# Recognition of a DUF1905 protein by a helical minibinder

The target, a DUF1905 domain-containing protein from a Chloroflexota bacterium: MSKRGDEEPAIDFEAELKPVRPGSKAAYVHVPAALASVFGSRARVPVRITLRGHSFLASLGPRGDGDFYVVVNEKMRKTAGVSAGDTVAMRIVRDDTPREVEPPPDLASALAGDPEAAVGWAKLPFSRRDEMVSWIESAKRTETRERRVETAVERLRTGARLR

The starting design, an 80-residue minibinder: MRRRREEEEEEEEEEEEEFQELVDDYVAARPNDDSGPSPEEIREFLYDLRRNGLSPEDIPEFVQRLLESIRRYRLRRRRR

Here is the predicted structure of the unmutated complex.
Amino acid sequence: MSKRGDEEPAIDFEAELKPVRPGSKAAYVHVPAALASVFGSRARVPVRITLRGHSFLASLGPRGDGDFYVVVNEKMRKTAGVSAGDTVAMRIVRDDTPREVEPPPDLASALAGDPEAAVGWAKLPFSRRDEMVSWIESAKRTETRERRVETAVERLRTGARLR
Amino acid sequence: MRRRREEEEEEEEEEEEEFQELVDDYVAARPNDDSGPSPEEIREFLYDLRRNGLSPEDIPEFVQRLLESIRRYRLRRRRR
């Protein structure tokens, strides 16, 4: 019997945090098809996960056979006090609230000083903003990151005519 | 030295291009129907993984089954 209290599809289960690979510090939770079917999707599902009293925005990622997973990133693990190998009670609720991509501090500062680039940023679809931030944040060296911010601002100013 | 730094920057740009090619491969392998993920949804998914700290080595582990499922789907529909 379904009861009021959940306006969106949700599951509650005992979640085992697994390392992504042997020796990896990245961890995820496997969500079997039998549980994930309530979400009614074969694609990425935006969700809110709750574990040990802490809630986080996350994504339920498809594995292509009806099974899903959710990454429990380092910040989540530190906040909730969990580690790979732990089993914890987890609640997953579908949350279709539009997500925003916040520019990292260095990009945000650059945009604040360049109104044309800021307009370009605001016009980008979510996926393109996400790609740009990911590109900037994946830089390993400070100098590379600074150049990527400079390049991102230039592309935003010119409207991203890259062929 | 500037040349050493430039070589390291080129290496990072090559790594980014490899990730973008991986993303394009997954987009191309998706089922071409209304029930599957759109190109934008696949991009958001893969970039979300990287934003959450997964390395390029980690990403194929998560999407390997998706690619196989898409391949099986295409074969069943007999594209000819």

The site spans target strands bearing Tyr69 and Val71, loops bearing Val20, Arg21 and Arg44, and a helical region containing the acidic Asp130 and Glu131. The binder's second helix bridges the strands and helical region, its third lies against the loops, and its first reaches toward target Arg141. All structures and outcomes here come from computation, not experiment. Each trial mutates the running best, initially the starting design, and is compared with it.

## Charged side chains on the binder's helices

The first trial combines Arg5His and Arg65Trp, and predicted binding is reduced. Binder Arg5 originally forms a salt bridge with target Glu143, despite lying near the like-charged Arg141, while binder Arg65 grazes target Arg63. The variant cannot be placed reliably, so either the lost bridge or the added bulk could be responsible.

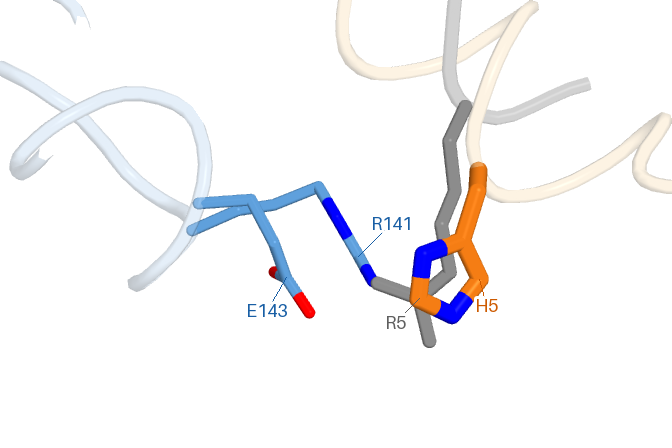
Arg5His beside target Arg141 and Glu143, with the old side chain gray, the new one orange and target residues blue. Each close-up shows one of several predicted models, with close polar atoms joined by dashes; the text follows the consensus of the predictions, so the two can differ.

Glu9Phe with Arg50Trp comes out behind in the prediction. Binder Glu9 only brushes target Thr144 and Arg147, and binder Arg50 has no stable partner. With aromatic rings replacing these charges, no dependable binding arrangement emerges, a result the sparse original contacts do not explain.

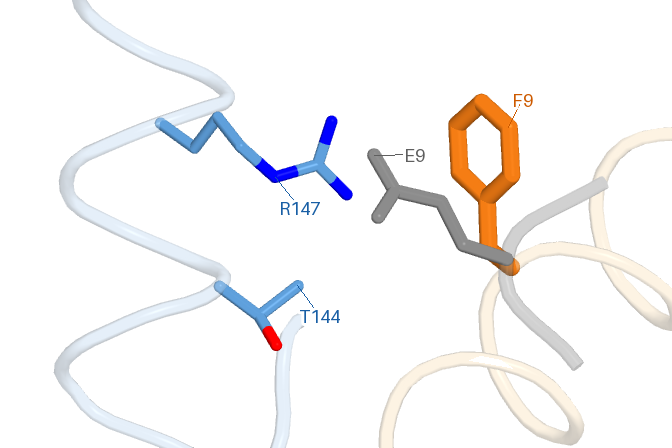
Glu9Phe near target Thr144 and Arg147.

Glu41Lys is predicted to bind worse. The binder's glutamate makes only glancing contact with target Ala43, and the variant's placement is uncertain. Because Ala43 lies between target Arg42 and Arg44, the charge reversal may introduce repulsion from this basic loop.

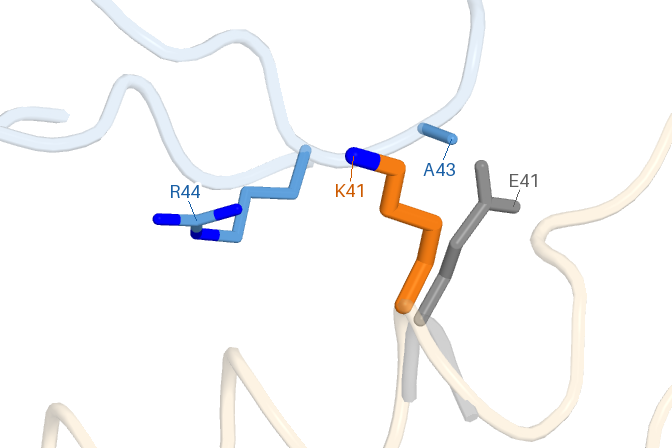
Glu41Lys laid onto the earlier design's pose, with target Ala43 and Arg44.

Glu44Met together with Arg65His makes the design less likely to bind, by the model. Methionine cannot keep the salt bridge from binder Glu44 to target Arg44, and histidine shortens the side chain that reached toward target Arg63. No convincing complex forms, and the two effects cannot be separated.

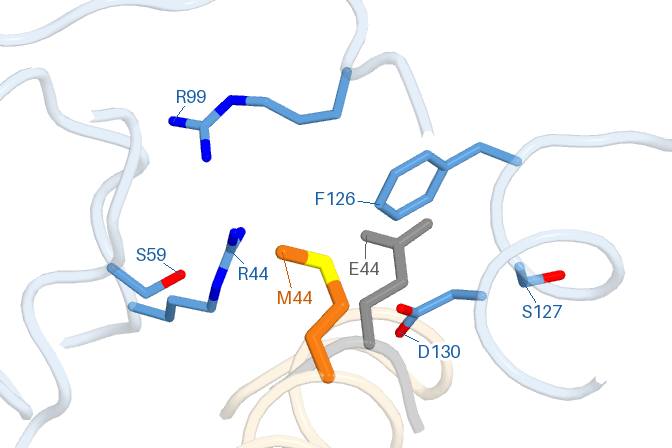
Glu44Met among target residues including Arg44, Ser59, Ser127 and Asp130.

With Glu40Met, predicted binding is reduced. Binder Glu40, in the second helix, has no persistent target contact, yet the variant lacks a well-defined position. The contacts offer no explanation, and the starting design remains the running best.

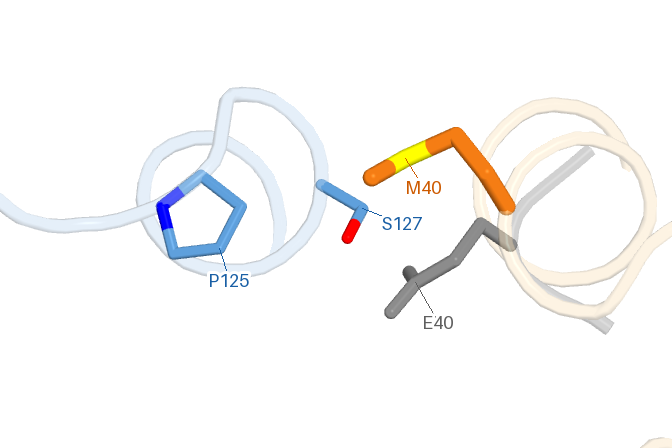
Glu40Met laid onto the earlier design's pose, with target Pro125 and Ser127.

## The first helix and the target's helical region

Glu16Leu leaves predicted binding essentially unchanged. Leucine rests against target Trp135, where glutamate had no regular partner. Binder Glu9 also gains bonds to target Arg141 and binder Gln20 meets target Arg163, while binder Asn52 loses its packing against target Asn73. Added contacts need not bring a net benefit, and the mutation is set aside.

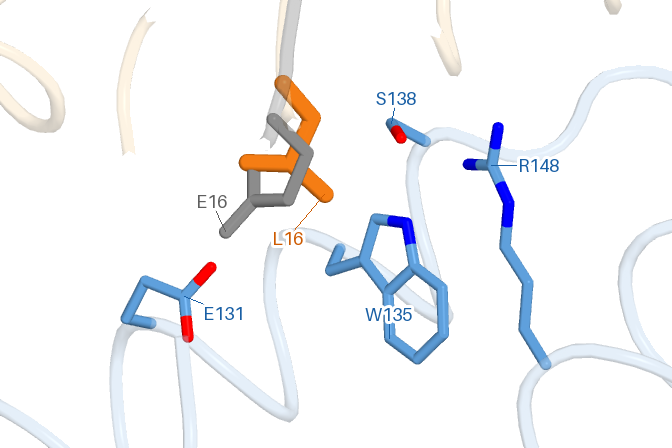
Glu16Leu with target Glu131, Trp135, Ser138 and Arg148.

Glu12Asp comes out ahead in the prediction and enters the running best. Both side chains merely skim target Arg148, so the contacts do not account for the gain. One possibility is that the shorter acid retains a useful charge near this basic patch with less flexibility.

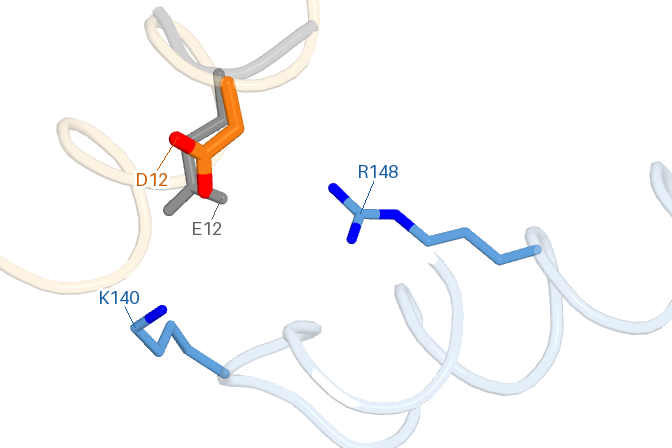
Glu12Asp near target Lys140 and Arg148, with the old binder laid onto the new pose.

## The target's strands and adjoining loops

Asp48Gln with Leu49Tyr is predicted to bind far worse. In the running best, binder Asp48 forms a salt bridge with target Arg44, and binder Leu49 lies against target Tyr69. The variant has no reliable fit, plausibly because glutamine removes the charge, because tyrosine crowds a hydrophobic contact, or both.

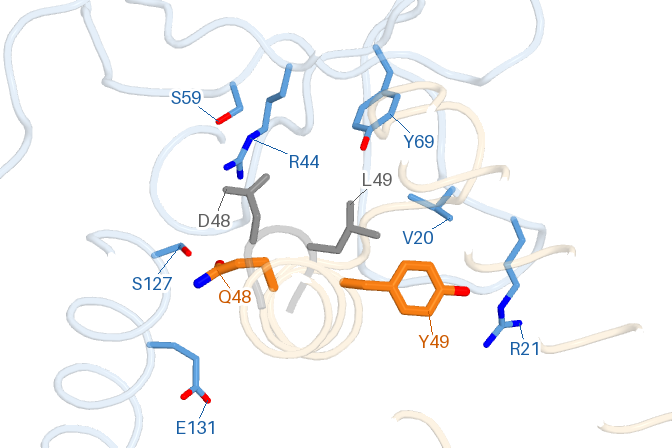
Asp48Gln and Leu49Tyr laid onto the earlier design's pose, with target residues including Arg44, Ser59 and Tyr69.

Pairing Leu54Trp with Ser69Ala greatly reduces predicted binding. Binder Leu54, in the loop after the second helix, nestles against target Val20, Ala26 and Val71, while binder Ser69 in the third helix meets target Gly64. The model cannot settle on a complex for the variant. The pair seems poorly accommodated in this design, though neither mutation is tested alone here.

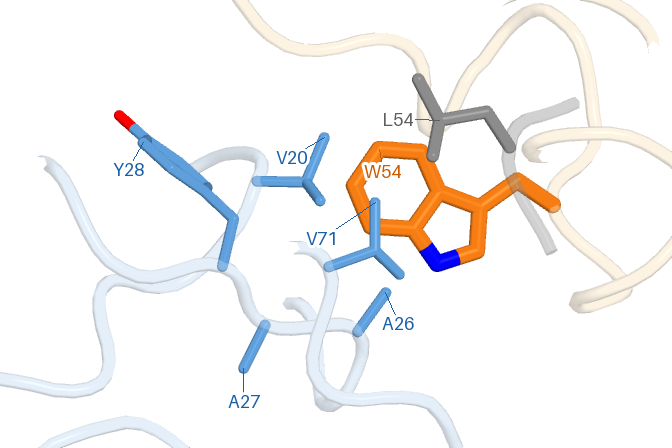
Leu54Trp with target Val20, Ala26, Ala27, Tyr28 and Val71.

Phe45Pro and Leu66Asn together improve predicted binding, and both are carried forward. Previously, binder Phe45 grazed target Tyr69 and binder Leu66 covered target Pro62. Now the binder shifts, Pro45 takes over the Pro62 contact, and Asn66 has no lasting partner. Binder Glu41 and Glu44 settle against target Ala43 and Arg44, respectively, and binder Asp48 hydrogen-bonds to target Ser59, while binder Ser69 leaves target Gly64. Proline often distorts a helix and may help reseat this one, but the gain belongs to the pair.

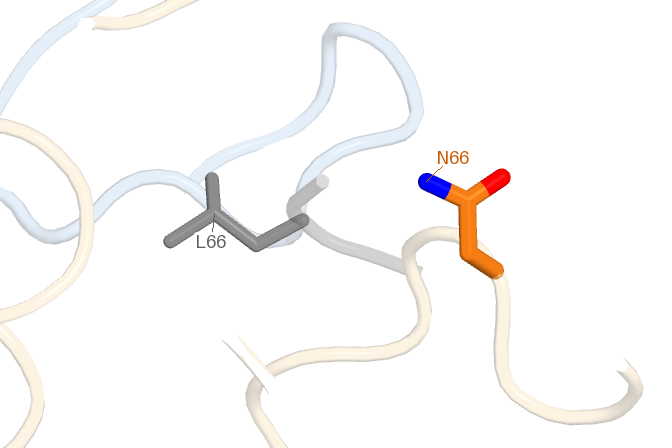
Leu66Asn, with the old binder laid onto the new pose and no target residue close enough to draw.

Asn52Leu falls far behind in the prediction. Binder Asn52 lies against target Val71 and hydrogen-bonds to target Asn73, whereas the variant finds no trustworthy orientation. Leucine is similar in size but lacks the amide, suggesting that this edge of the hydrophobic patch needs a polar partner.

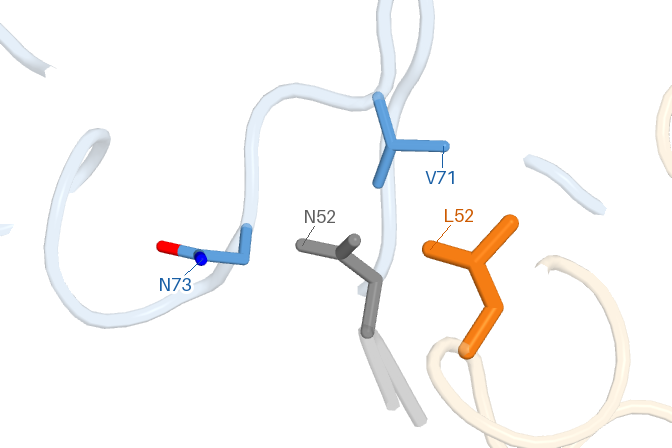
Asn52Leu laid onto the earlier design's pose, with target Val71 and Asn73.

Leu54Trp, this time alone, is predicted to bind better and joins the running best. Leucine here touches target Val20 and Val71; the broader indole keeps both and adds Ala26 and Tyr28. The binder shifts again, its Tyr26 and Glu44 hydrogen-bonding to the target's Arg63 backbone and Ser127, and its Pro37 meeting target Gly64. Binder Asp48, Leu49 and Phe62 give up contacts with target Ser59, Tyr69 and Val20, respectively.

Fuller coverage of the hydrophobic patch probably helps. The earlier tryptophan trial included Ser69Ala and preceded Phe45Pro and Leu66Asn, so the ring's value appears to depend on its surroundings.

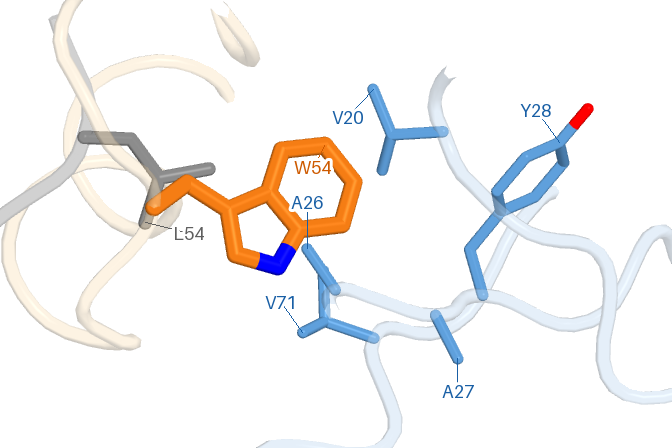
Leu54Trp with target Val20, Ala26, Tyr28 and Val71, the old binder laid onto the new pose.

## The helical region and the target's Arg63 loop

After Glu11Gly, predicted binding is about the same, and the mutation is not kept. Glycine forfeits the salt bridge from binder Glu11 to target Arg141. Elsewhere, one like-charge pairing replaces another: binder Glu40 approaches target Glu131 as binder Arg43 leaves target Arg163. This bridge appears dispensable.

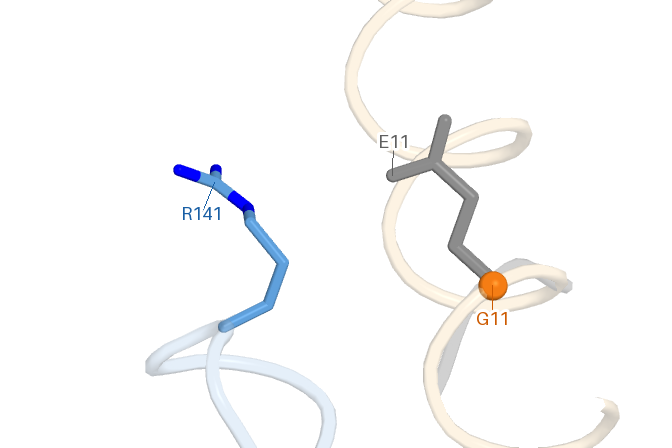
Glu11Gly beside target Arg141.

Glu44Ala with Ser69Ala is more likely to bind, by the model, and becomes the running best. Binder position 44 exchanges its packing and hydrogen bond with target Ser127 for a hydrogen bond from its own backbone to target Arg44. Binder Ala69 rests against target Arg63, as the serine did. Binder Arg43 gains a salt bridge to target Glu131 but also nears the like-charged Arg128, and binder Gln20 loses target Arg163. A smaller residue at 44 may let the helix sit closer, although neither mutation is isolated.

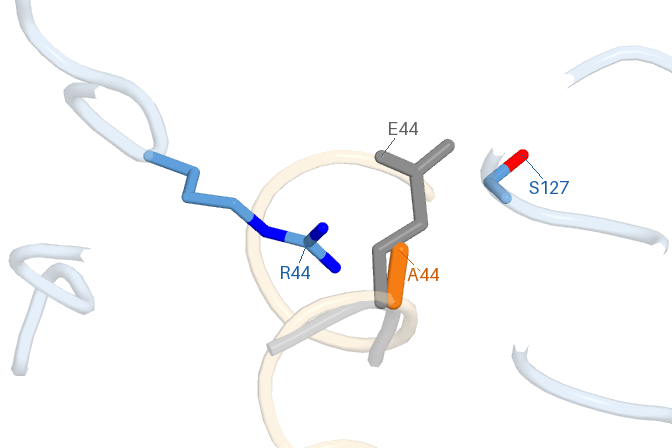
Glu44Ala with target Arg44 and Ser127.

Tyr47Val combined with Asn66Leu comes out far behind in the prediction. Binder Tyr47 spans target Glu131 and Ser134, but valine reaches only Glu131. Binder Asn66 by now lies against target Arg63, whereas leucine only brushes Pro62 and Arg63. Hydrogen bonds also disappear from binder Asp12 to target Thr144 and the Arg141 backbone, and from binder Tyr26 to the target's Arg63 backbone. Either mutation could be loosening the fit well beyond its own position.

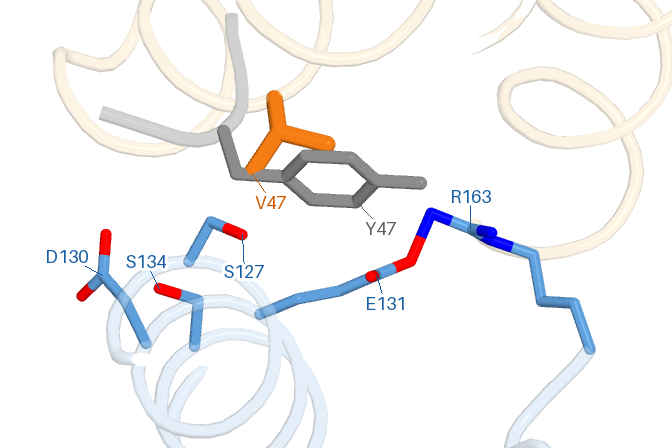
Tyr47Val among target Ser127, Asp130, Glu131, Ser134 and Arg163.

## The interface as a whole

The overall best design carries Glu12Asp, Glu44Ala, Phe45Pro, Leu54Trp, Leu66Asn and Ser69Ala. It is predicted to bind far better than the start, with a confidently modelled interface.

Its sequence: MRRRREEEEEEDEEEEEEFQELVDDYVAARPNDDSGPSPEEIRAPLYDLRRNGWSPEDIPEFVQRNLEAIRRYRLRRRRR

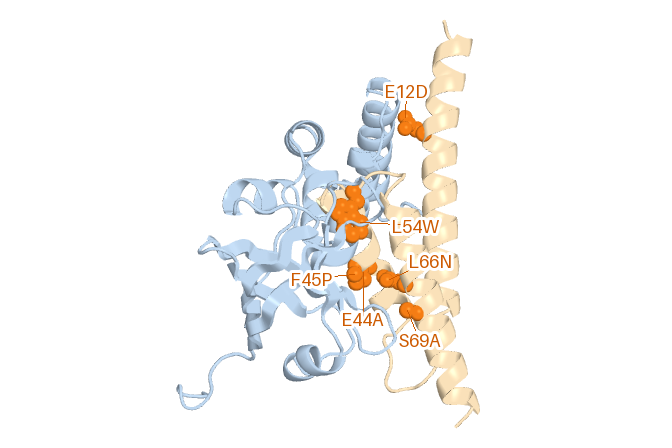
The final complex, with the target pale blue, the binder pale orange and side chains that differ from the start as orange spheres.

The predictions favor a binder that covers the target's Val20, Ala26, Tyr28 and Val71 patch with tryptophan at 54, bordered by an amide at 52 for target Asn73. They favor proline at 45 against target Pro62, paired with asparagine at 66, and in that setting alanines at 44 and 69. A short acid suits position 12, which in the final complex hydrogen-bonds to target Thr144 and the backbone of Lys140 and Arg141.

They also favor retaining acids at binder positions 41 and 48, facing target Arg42 and Arg44, along with tyrosine at 47 and leucine at 49, although the evidence for 47, 48 and 49 comes from paired mutations. The changes to avoid are a positive charge at 41, hydrophobic replacements at 40 or 52, and bulky aromatics in place of lightly engaged charged residues. Each preference has a context: tryptophan at 54 and alanine at 69 are disfavored together in an earlier design, yet both belong to the design predicted to bind best.